# Reshaping a minibinder against the glucose-specific EIIA component

The target is the glucose-specific EIIA component of the PTS system from Enterobacterales, a phosphoryl carrier in sugar uptake.

Target sequence: MTVAPASANDILAPMSGSVIALEQVPDSTFASGLLGKGVAIIPAVGQVIAPFPGEVASLFQTKHAIGLQSDSGIELLIHVGIDTVKLDGVPFTAHVKEGDRVQAGDLLIEFDRQAILDAGYDLATPIIISNSDDYREIDTVASSTVEAGQPLLSVSH

Its site combines the hydrophobic side chains of L34, L35, F60, L77 and V85 with polar stretches at S28–T29, Q61–H64 and S130–D134, and the acidic E75. The 81-residue binder meets it mainly through helices 2 and 3 and the loop after helix 3.

Starting binder: MSEEIKKALRRFRKKYSGNRLFSNIYKRAEQEDDPEKLYLLLKGALSFAKDNPRAFPDKEDIKILEKLKKAVEEYIKKQNQ

Here is the predicted structure of the unmutated complex.
Amino acid sequence: MTVAPASANDILAPMSGSVIALEQVPDSTFASGLLGKGVAIIPAVGQVIAPFPGEVASLFQTKHAIGLQSDSGIELLIHVGIDTVKLDGVPFTAHVKEGDRVQAGDLLIEFDRQAILDAGYDLATPIIISNSDDYREIDTVASSTVEAGQPLLSVSH
Amino acid sequence: MSEEIKKALRRFRKKYSGNRLFSNIYKRAEQEDDPEKLYLLLKGALSFAKDNPRAFPDKEDIKILEKLKKAVEEYIKKQNQ
């Protein structure tokens, strides 16, 4: 896996897949931007990697979602799939815990894509800057597909 | 929409200020005047709180969030009648 050189303002793709607008996620709270601005990825691979150097701020109990804080102050929520909390953590394995330091490219969460699909759940994965109000602009720098570790989002003050 | 709801959200923002995901949600909810959007924020806050017991250990606060969400939902229903 190749990790692109990161600047303090970069958010690398935490998963490989199709990039869709956050407004296309089938969950009104995510799609409305109320939790922050960002995009979603429909994952092609069952892995979530760290998008920047930082810390694990929150690891949800069922391990389907993780909150990160970058060394530059970006607060990011990665929420694997929609309503996937209802799977009670079964398809998810965490490789980190709350408080851990991470480097870009570090494996955070593995998940069984097919098990989630077989259970009838959508894989669309919101990637949300929860402190979006701290930034003047948030740009999507990826095209319609992305490989994990390549540029996804950039923030500007 | 109710000053009591805003007071509760202000208290939650202060109480959970050490968890930036929760404090950001409560801050946005405190400032939200559209009841449909407020409902969505409360729904998200409740879901996240239930799945983060270390960050949100007080079970009475979960009950308060449930009551706030229901109150906003009932307000929306009355507006639509």

All structures and effects on binding described here come from computation, not experiment. Each round mutates the binder and is compared with the working design, the best one so far.

## 1. N19→D, D51→E, N52→L and P53→Y

Binder N19 grazes target S58. D51 lies against target F60, Q61, T62 and V85, hydrogen bonding to Q61 and T62, while N52 touches target F60 and P53 touches target Q61. The set is predicted to be very harmful and is dropped. The variant cannot be placed reliably, and no single mutation can be blamed.

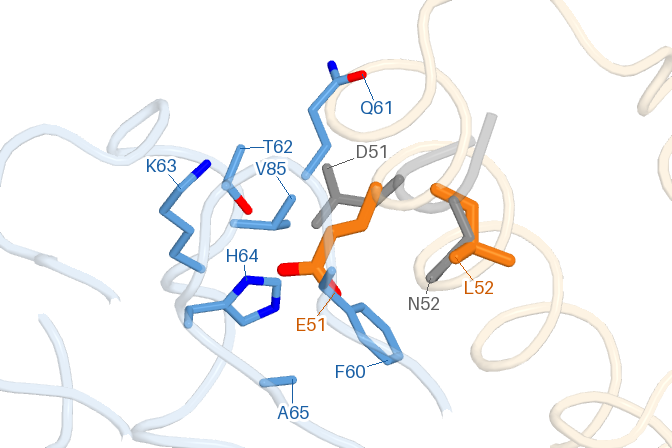
D51→E and N52→L laid onto the earlier pose near target F60, Q61 and T62, with old side chains gray, new ones orange and target residues blue. In every panel, a dashed line is a polar contact in that particular model; the text goes by what most predictions agree on, which may be fewer bonds.

## 2. N52→K

Binder N52, in the loop after helix 3, rests against target F60. With lysine there, the modelled interface deteriorates sharply, so asparagine stays. No dependable pose emerges, but a charge may be poorly tolerated beside this aromatic ring.

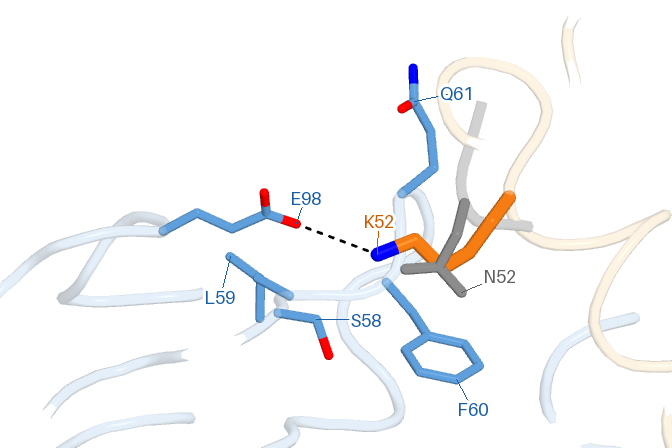
N52→K near target S58, F60 and E98.

## 3. R28→E and E32→K

Binder R28, on helix 2, forms a salt bridge with target D133 and a hydrogen bond to the backbone of target L34, which binder E32 only brushes. The pair is predicted to be very harmful and is discarded. The binding mode becomes uncertain. Glutamate at 28 would plausibly repel D133, though E32→K may contribute.

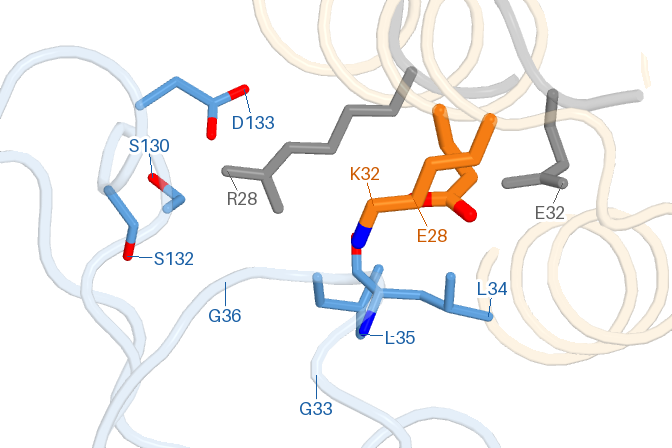
R28→E and E32→K laid onto the earlier pose near target L34 and D133.

## 4. L40→F, F48→Y, D51→E and N52→F

Binder L40 touches target S28, T29 and L34, and F48 nestles among target F30, L35, F60 and L77. D51 bonds to target Q61 and T62, and N52 meets target F60. The modelled interface deteriorates severely, and the starting design stands. With no trustworthy pose, crowding is only a guess, although all four replacements are larger.

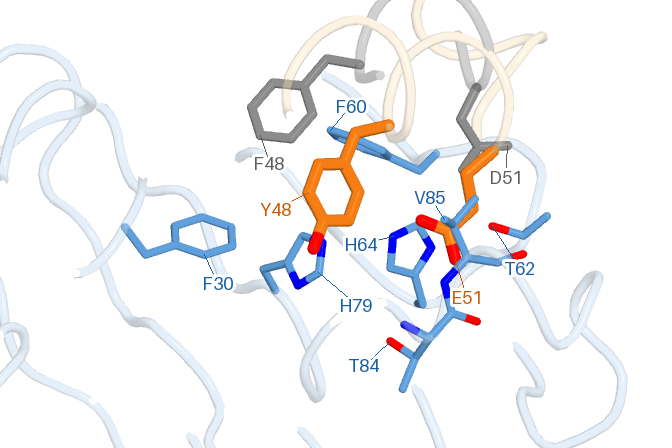
D51→E and F48→Y laid onto the earlier pose near target F30, F60 and T62.

## 5. E32→H

Binder E32 sits in a loop, in marginal contact with target L34. Histidine is predicted to be very harmful and is rejected. The complex no longer settles into a credible arrangement, which so slight a contact does not explain.

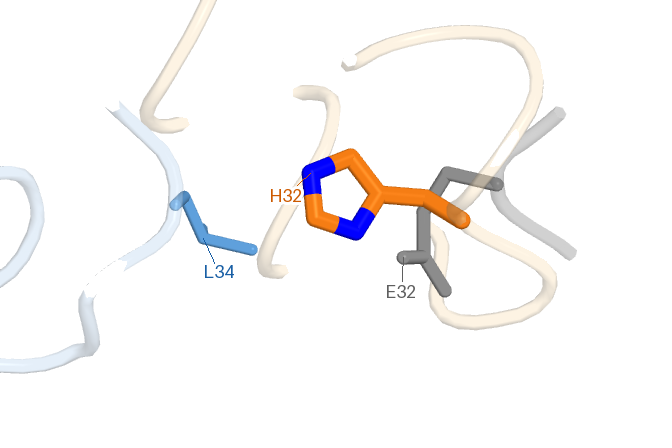
E32→H laid onto the earlier pose beside target L34.

## 6. K37→H and D51→Q

Both positions lie on helix 3, where binder K37 leans on target L34 and D51 bonds to target Q61 and T62. The modelled interface improves, and this becomes the working design.

H37 still touches L34. Q51 keeps the bonds to Q61 and T62, adds another to the Q61 backbone and reaches target H64. Unlike aspartate, its longer, neutral amide can donate hydrogen bonds, a likely advantage here, although neither mutation is tested alone.

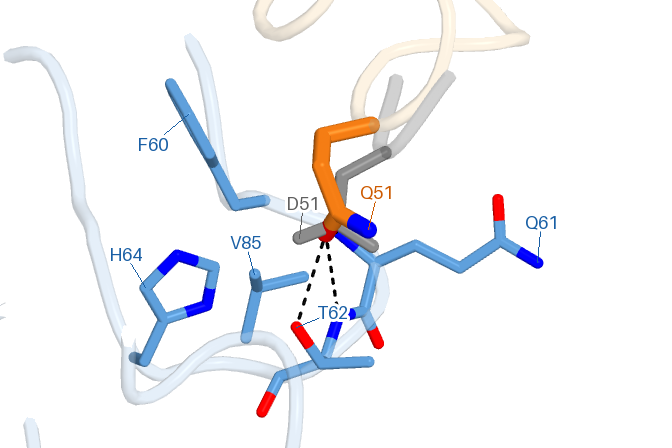
D51→Q among target F60, Q61, T62, H64 and V85.

## 7. N24→M, L40→F, N52→L and P53→V

Binder N24 hydrogen bonds to target E75 and the S130 backbone, and L40 touches target S28 and L34. N52 now bonds to target S58 beside F60, and P53 meets target Q61. The combination is predicted to be very harmful and is set aside. Its placement is unresolved; lost hydrogen bonds, extra bulk or a looser loop could each matter.

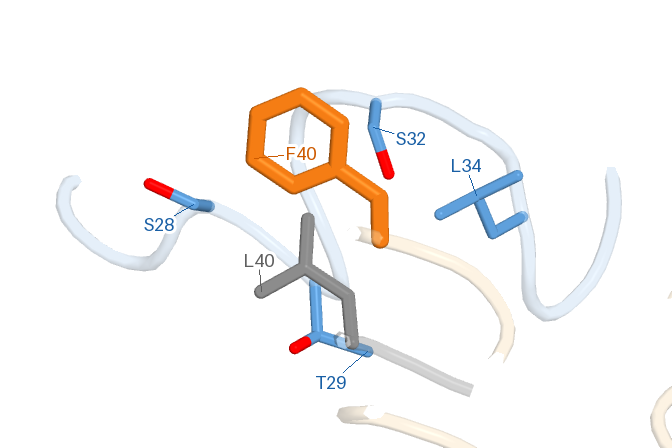
L40→F laid onto the earlier pose near target S28, T29 and L34.

## 8. L21→F, E32→K and P53→I

Binder L21 contacts target F60, E32 skims target L34, and P53 rests on target Q61. The modelled interface deteriorates greatly, so none is kept.

The binder shifts: F21 meets target L77 and S130 instead, while K32 and I53 hold no lasting contact. Binder R20 loses its salt bridge to target E75, and I25 leaves target L35. The larger ring may displace helix 2, but its effect is not isolated.

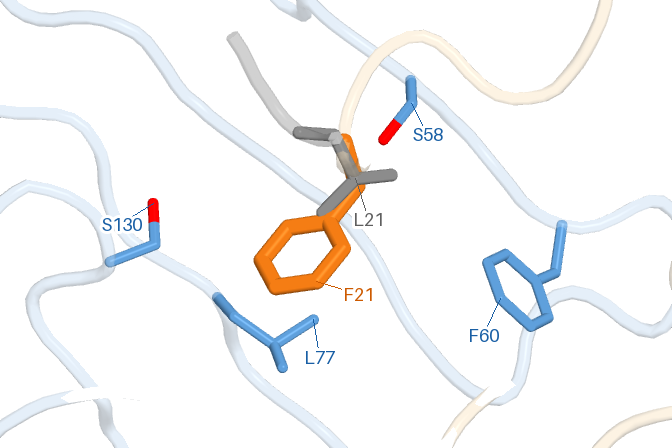
L21→F near target S58, F60, L77 and S130.

## 9. N52→L

Binder N52 hydrogen bonds to target S58 and touches F60. Leucine is predicted to be helpful and joins the working design.

L52 gives up the bond but fits against both residues, probably because an uncharged, nonpolar side chain suits the ring of F60. The same mutation appears in rounds 1 and 7, so a losing group can conceal a useful member.

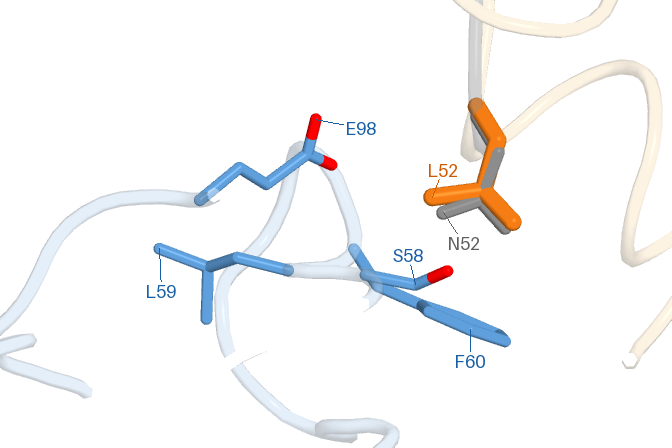
N52→L beside target S58 and F60.

## 10. R20→K

Binder R20, on helix 2, makes a salt bridge with target E75. The swap is predicted to be harmless but brings no gain, so it is not adopted. K20 touches E75 without the bridge, suggesting that this ion pair contributes little.

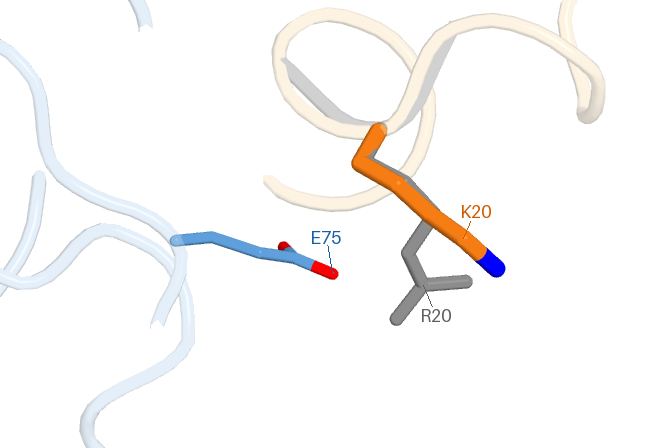
R20→K beside target E75.

## 11. S23→Y, N24→Y and G44→A

Binder N24 bonds to target E75 and the S130 backbone, while S23 and G44 have no stable target contact. The modelled interface improves, and all three are carried forward.

Y24 trades its hydrogen bonds for contact with target E75, S130 and N131. A44 lightly touches target T29 and L35, and Y23 stays clear. Binder L21 also gains target L77, and Q51 sits closer against target T62. Broader coverage by Y24 and a steadier helix 3 with alanine are both plausible causes.

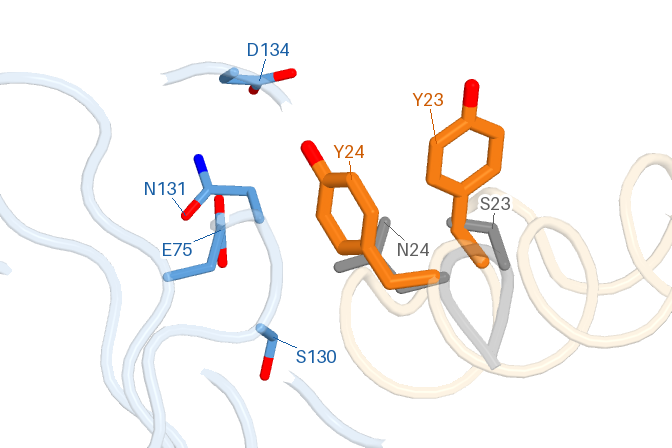
N24→Y and S23→Y near target E75, S130, N131 and D134.

## 12. E60→R

Binder E60, on helix 4, has no regular contact with the target. Reversing its charge is predicted to be harmless, and the working design stays as it is. R60 is likewise out of contact, which probably explains the indifference.

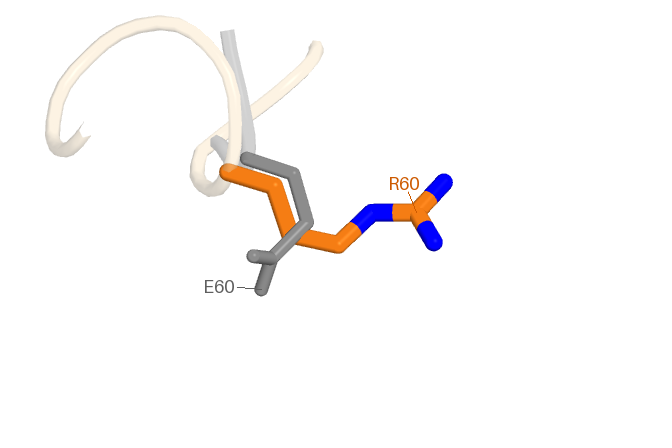
E60→R, with no target residue close enough to draw.

## 13. R20→K, I25→T, D34→N and K50→V

Binder R20 pairs with target E75, I25 lies against target L35, K50 grazes target Q61, and D34 is off the interface. Together the mutations are predicted to be helpful and enter the working design.

K20 touches E75 without a salt bridge, T25 and V50 only brush L35 and Q61, and N34 remains clear. The gains appear elsewhere: binder Y24 bonds to target D134, and R28 to the backbones of target L35 and S130. Meanwhile Y24 leaves E75, and binder F48 leaves target L77. Helix 2 may seat better, but no one mutation can take the credit.

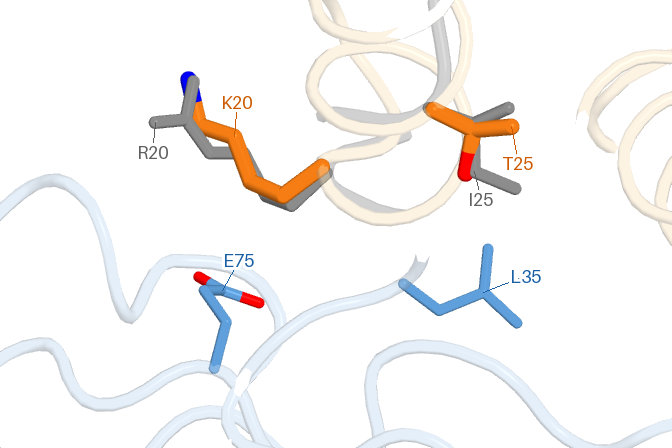
R20→K and I25→T near target E75 and L35.

## 14. K7→R, Y23→G, A45→G and Q79→R

None of these binder residues holds a persistent target contact. The modelled interface deteriorates, and the set is dropped.

The replacements also stay clear, yet contacts rearrange. Binder N19 loses its bond to target S58, L21 moves from target F60 to G67, and R28 swaps the backbone of target L35 for that of L34. Binder V50 gains a backbone bond to target Q61. The glycines may loosen the two binding helices.

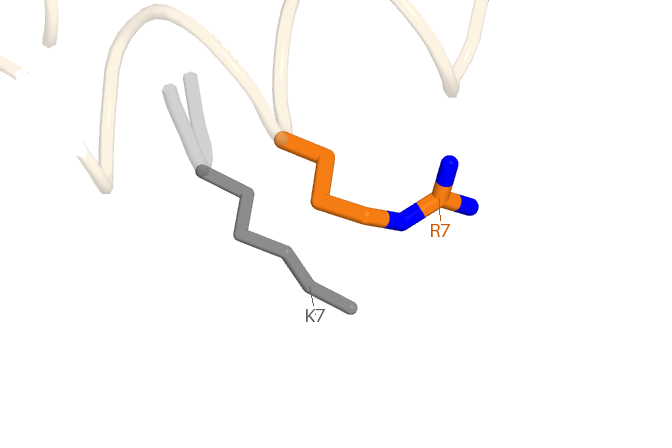
K7→R, with no target residue close enough to draw.

## 15. Y24→T and L40→D

Binder Y24 covers target S130 and N131 and bonds to D134, while L40 touches target S28, T29 and L34. The pair is predicted to be harmful and is not retained.

T24 scarcely reaches target E75 and S130. D40 bonds to S28 and keeps T29 but loses L34. One new hydrogen bond apparently cannot repay the contacts that both shorter-reaching, polar residues surrender.

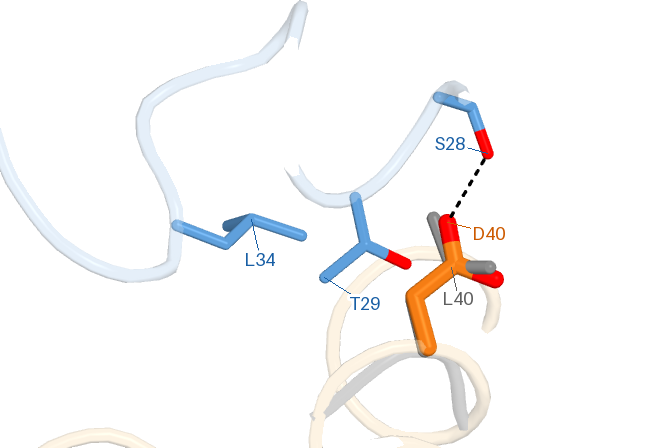
L40→D near target S28, T29 and L34.

## 16. E3→K, L52→N and I62→L

Binder L52 lies against target S58 and F60; E3 and I62 are away from the interface. The trio is predicted to be harmless, with no gain to carry forward.

N52 retains only F60, and the other two remain out of contact. Given round 9, leucine's advantage may depend on its surroundings, or the accompanying mutations may offset its loss.

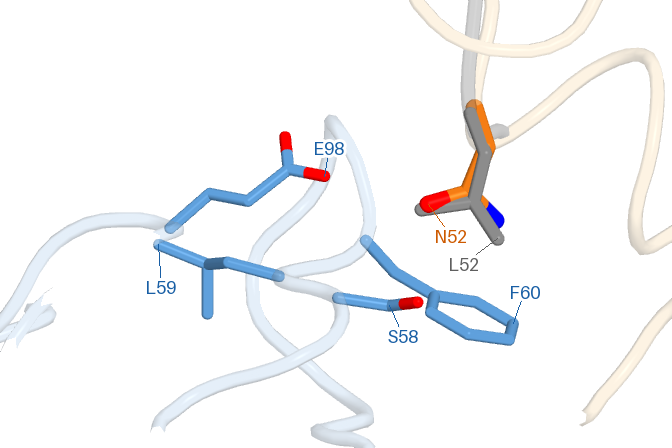
L52→N beside target S58 and F60.

## 17. K20→Y, R28→Y, L40→V and L52→I

Binder K20 touches target E75, and R28 bridges to target D133 while bonding to the L35 and S130 backbones. L40 meets target S28, T29 and L34, and L52 meets target S58 and F60. The modelled interface deteriorates sharply, so the working design stands.

Y20 spreads across target A57, G67, L68, E75 and S130, bonding to the L68 and L76 backbones. I52 keeps both partners, but V40 loses S28. Y28 touches L35 and retains the S130 bond, yet forfeits the L35 bond and the salt bridge. Those losses may outweigh everything Y20 adds.

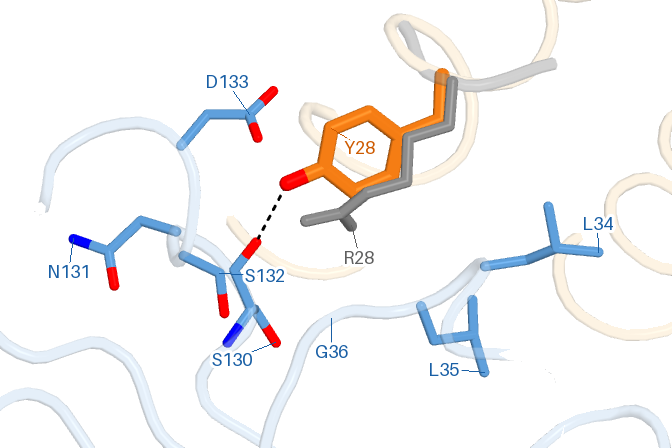
R28→Y near target L35, S130 and D133.

## 18. I76→V

Binder I76, on helix 4, makes no sustained target contact. Valine is predicted to be harmless and is not adopted. V76 is also out of contact, and the helix presumably tolerates the small trim.

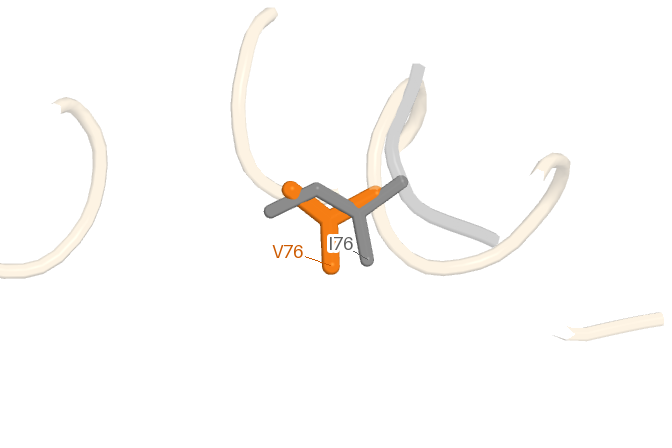
I76→V, with no target residue close enough to draw.

## What this target wants from a binder

The best design is that of round 13, combining the mutations from rounds 6, 9, 11 and 13. Its interface is modelled with confidence and predicted to be far better than the starting one.

Final binder: MSEEIKKALRRFRKKYSGNKLFYYTYKRAEQEDNPEHLYLLLKAALSFAVQLPRAFPDKEDIKILEKLKKAVEEYIKKQNQ

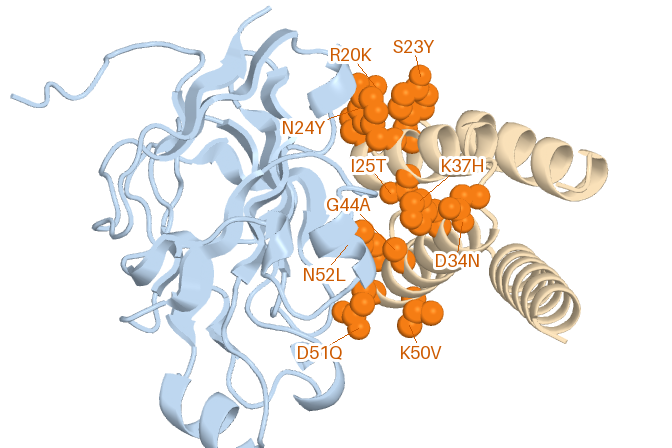
The whole final complex, with the target pale blue, the binder pale orange and side chains that differ from the start as orange spheres.

The predictions favor a nonpolar center: binder L21 against target F60 and L77, F48 against L35 and F60, and L52 against S58 and F60. Binder H37, L40 and L41 surround target L34, with a small A44 beside target L35.

Around this center they favor well-placed hydrogen bond donors. These are a neutral Q51 for target Q61 and T62, an aromatic Y24 that covers target S130 and N131 and bonds to D134, and a positive R28 for target D133 and the nearby backbone. Binder position 20 accepts lysine or arginine.

The predictions most directly disfavor lysine at binder position 52 and histidine at 32. They also caution against replacing binder R28, L40 or P53, putting glutamate at 51, or adding glycines to the binding helices, although those changes are only seen alongside other mutations.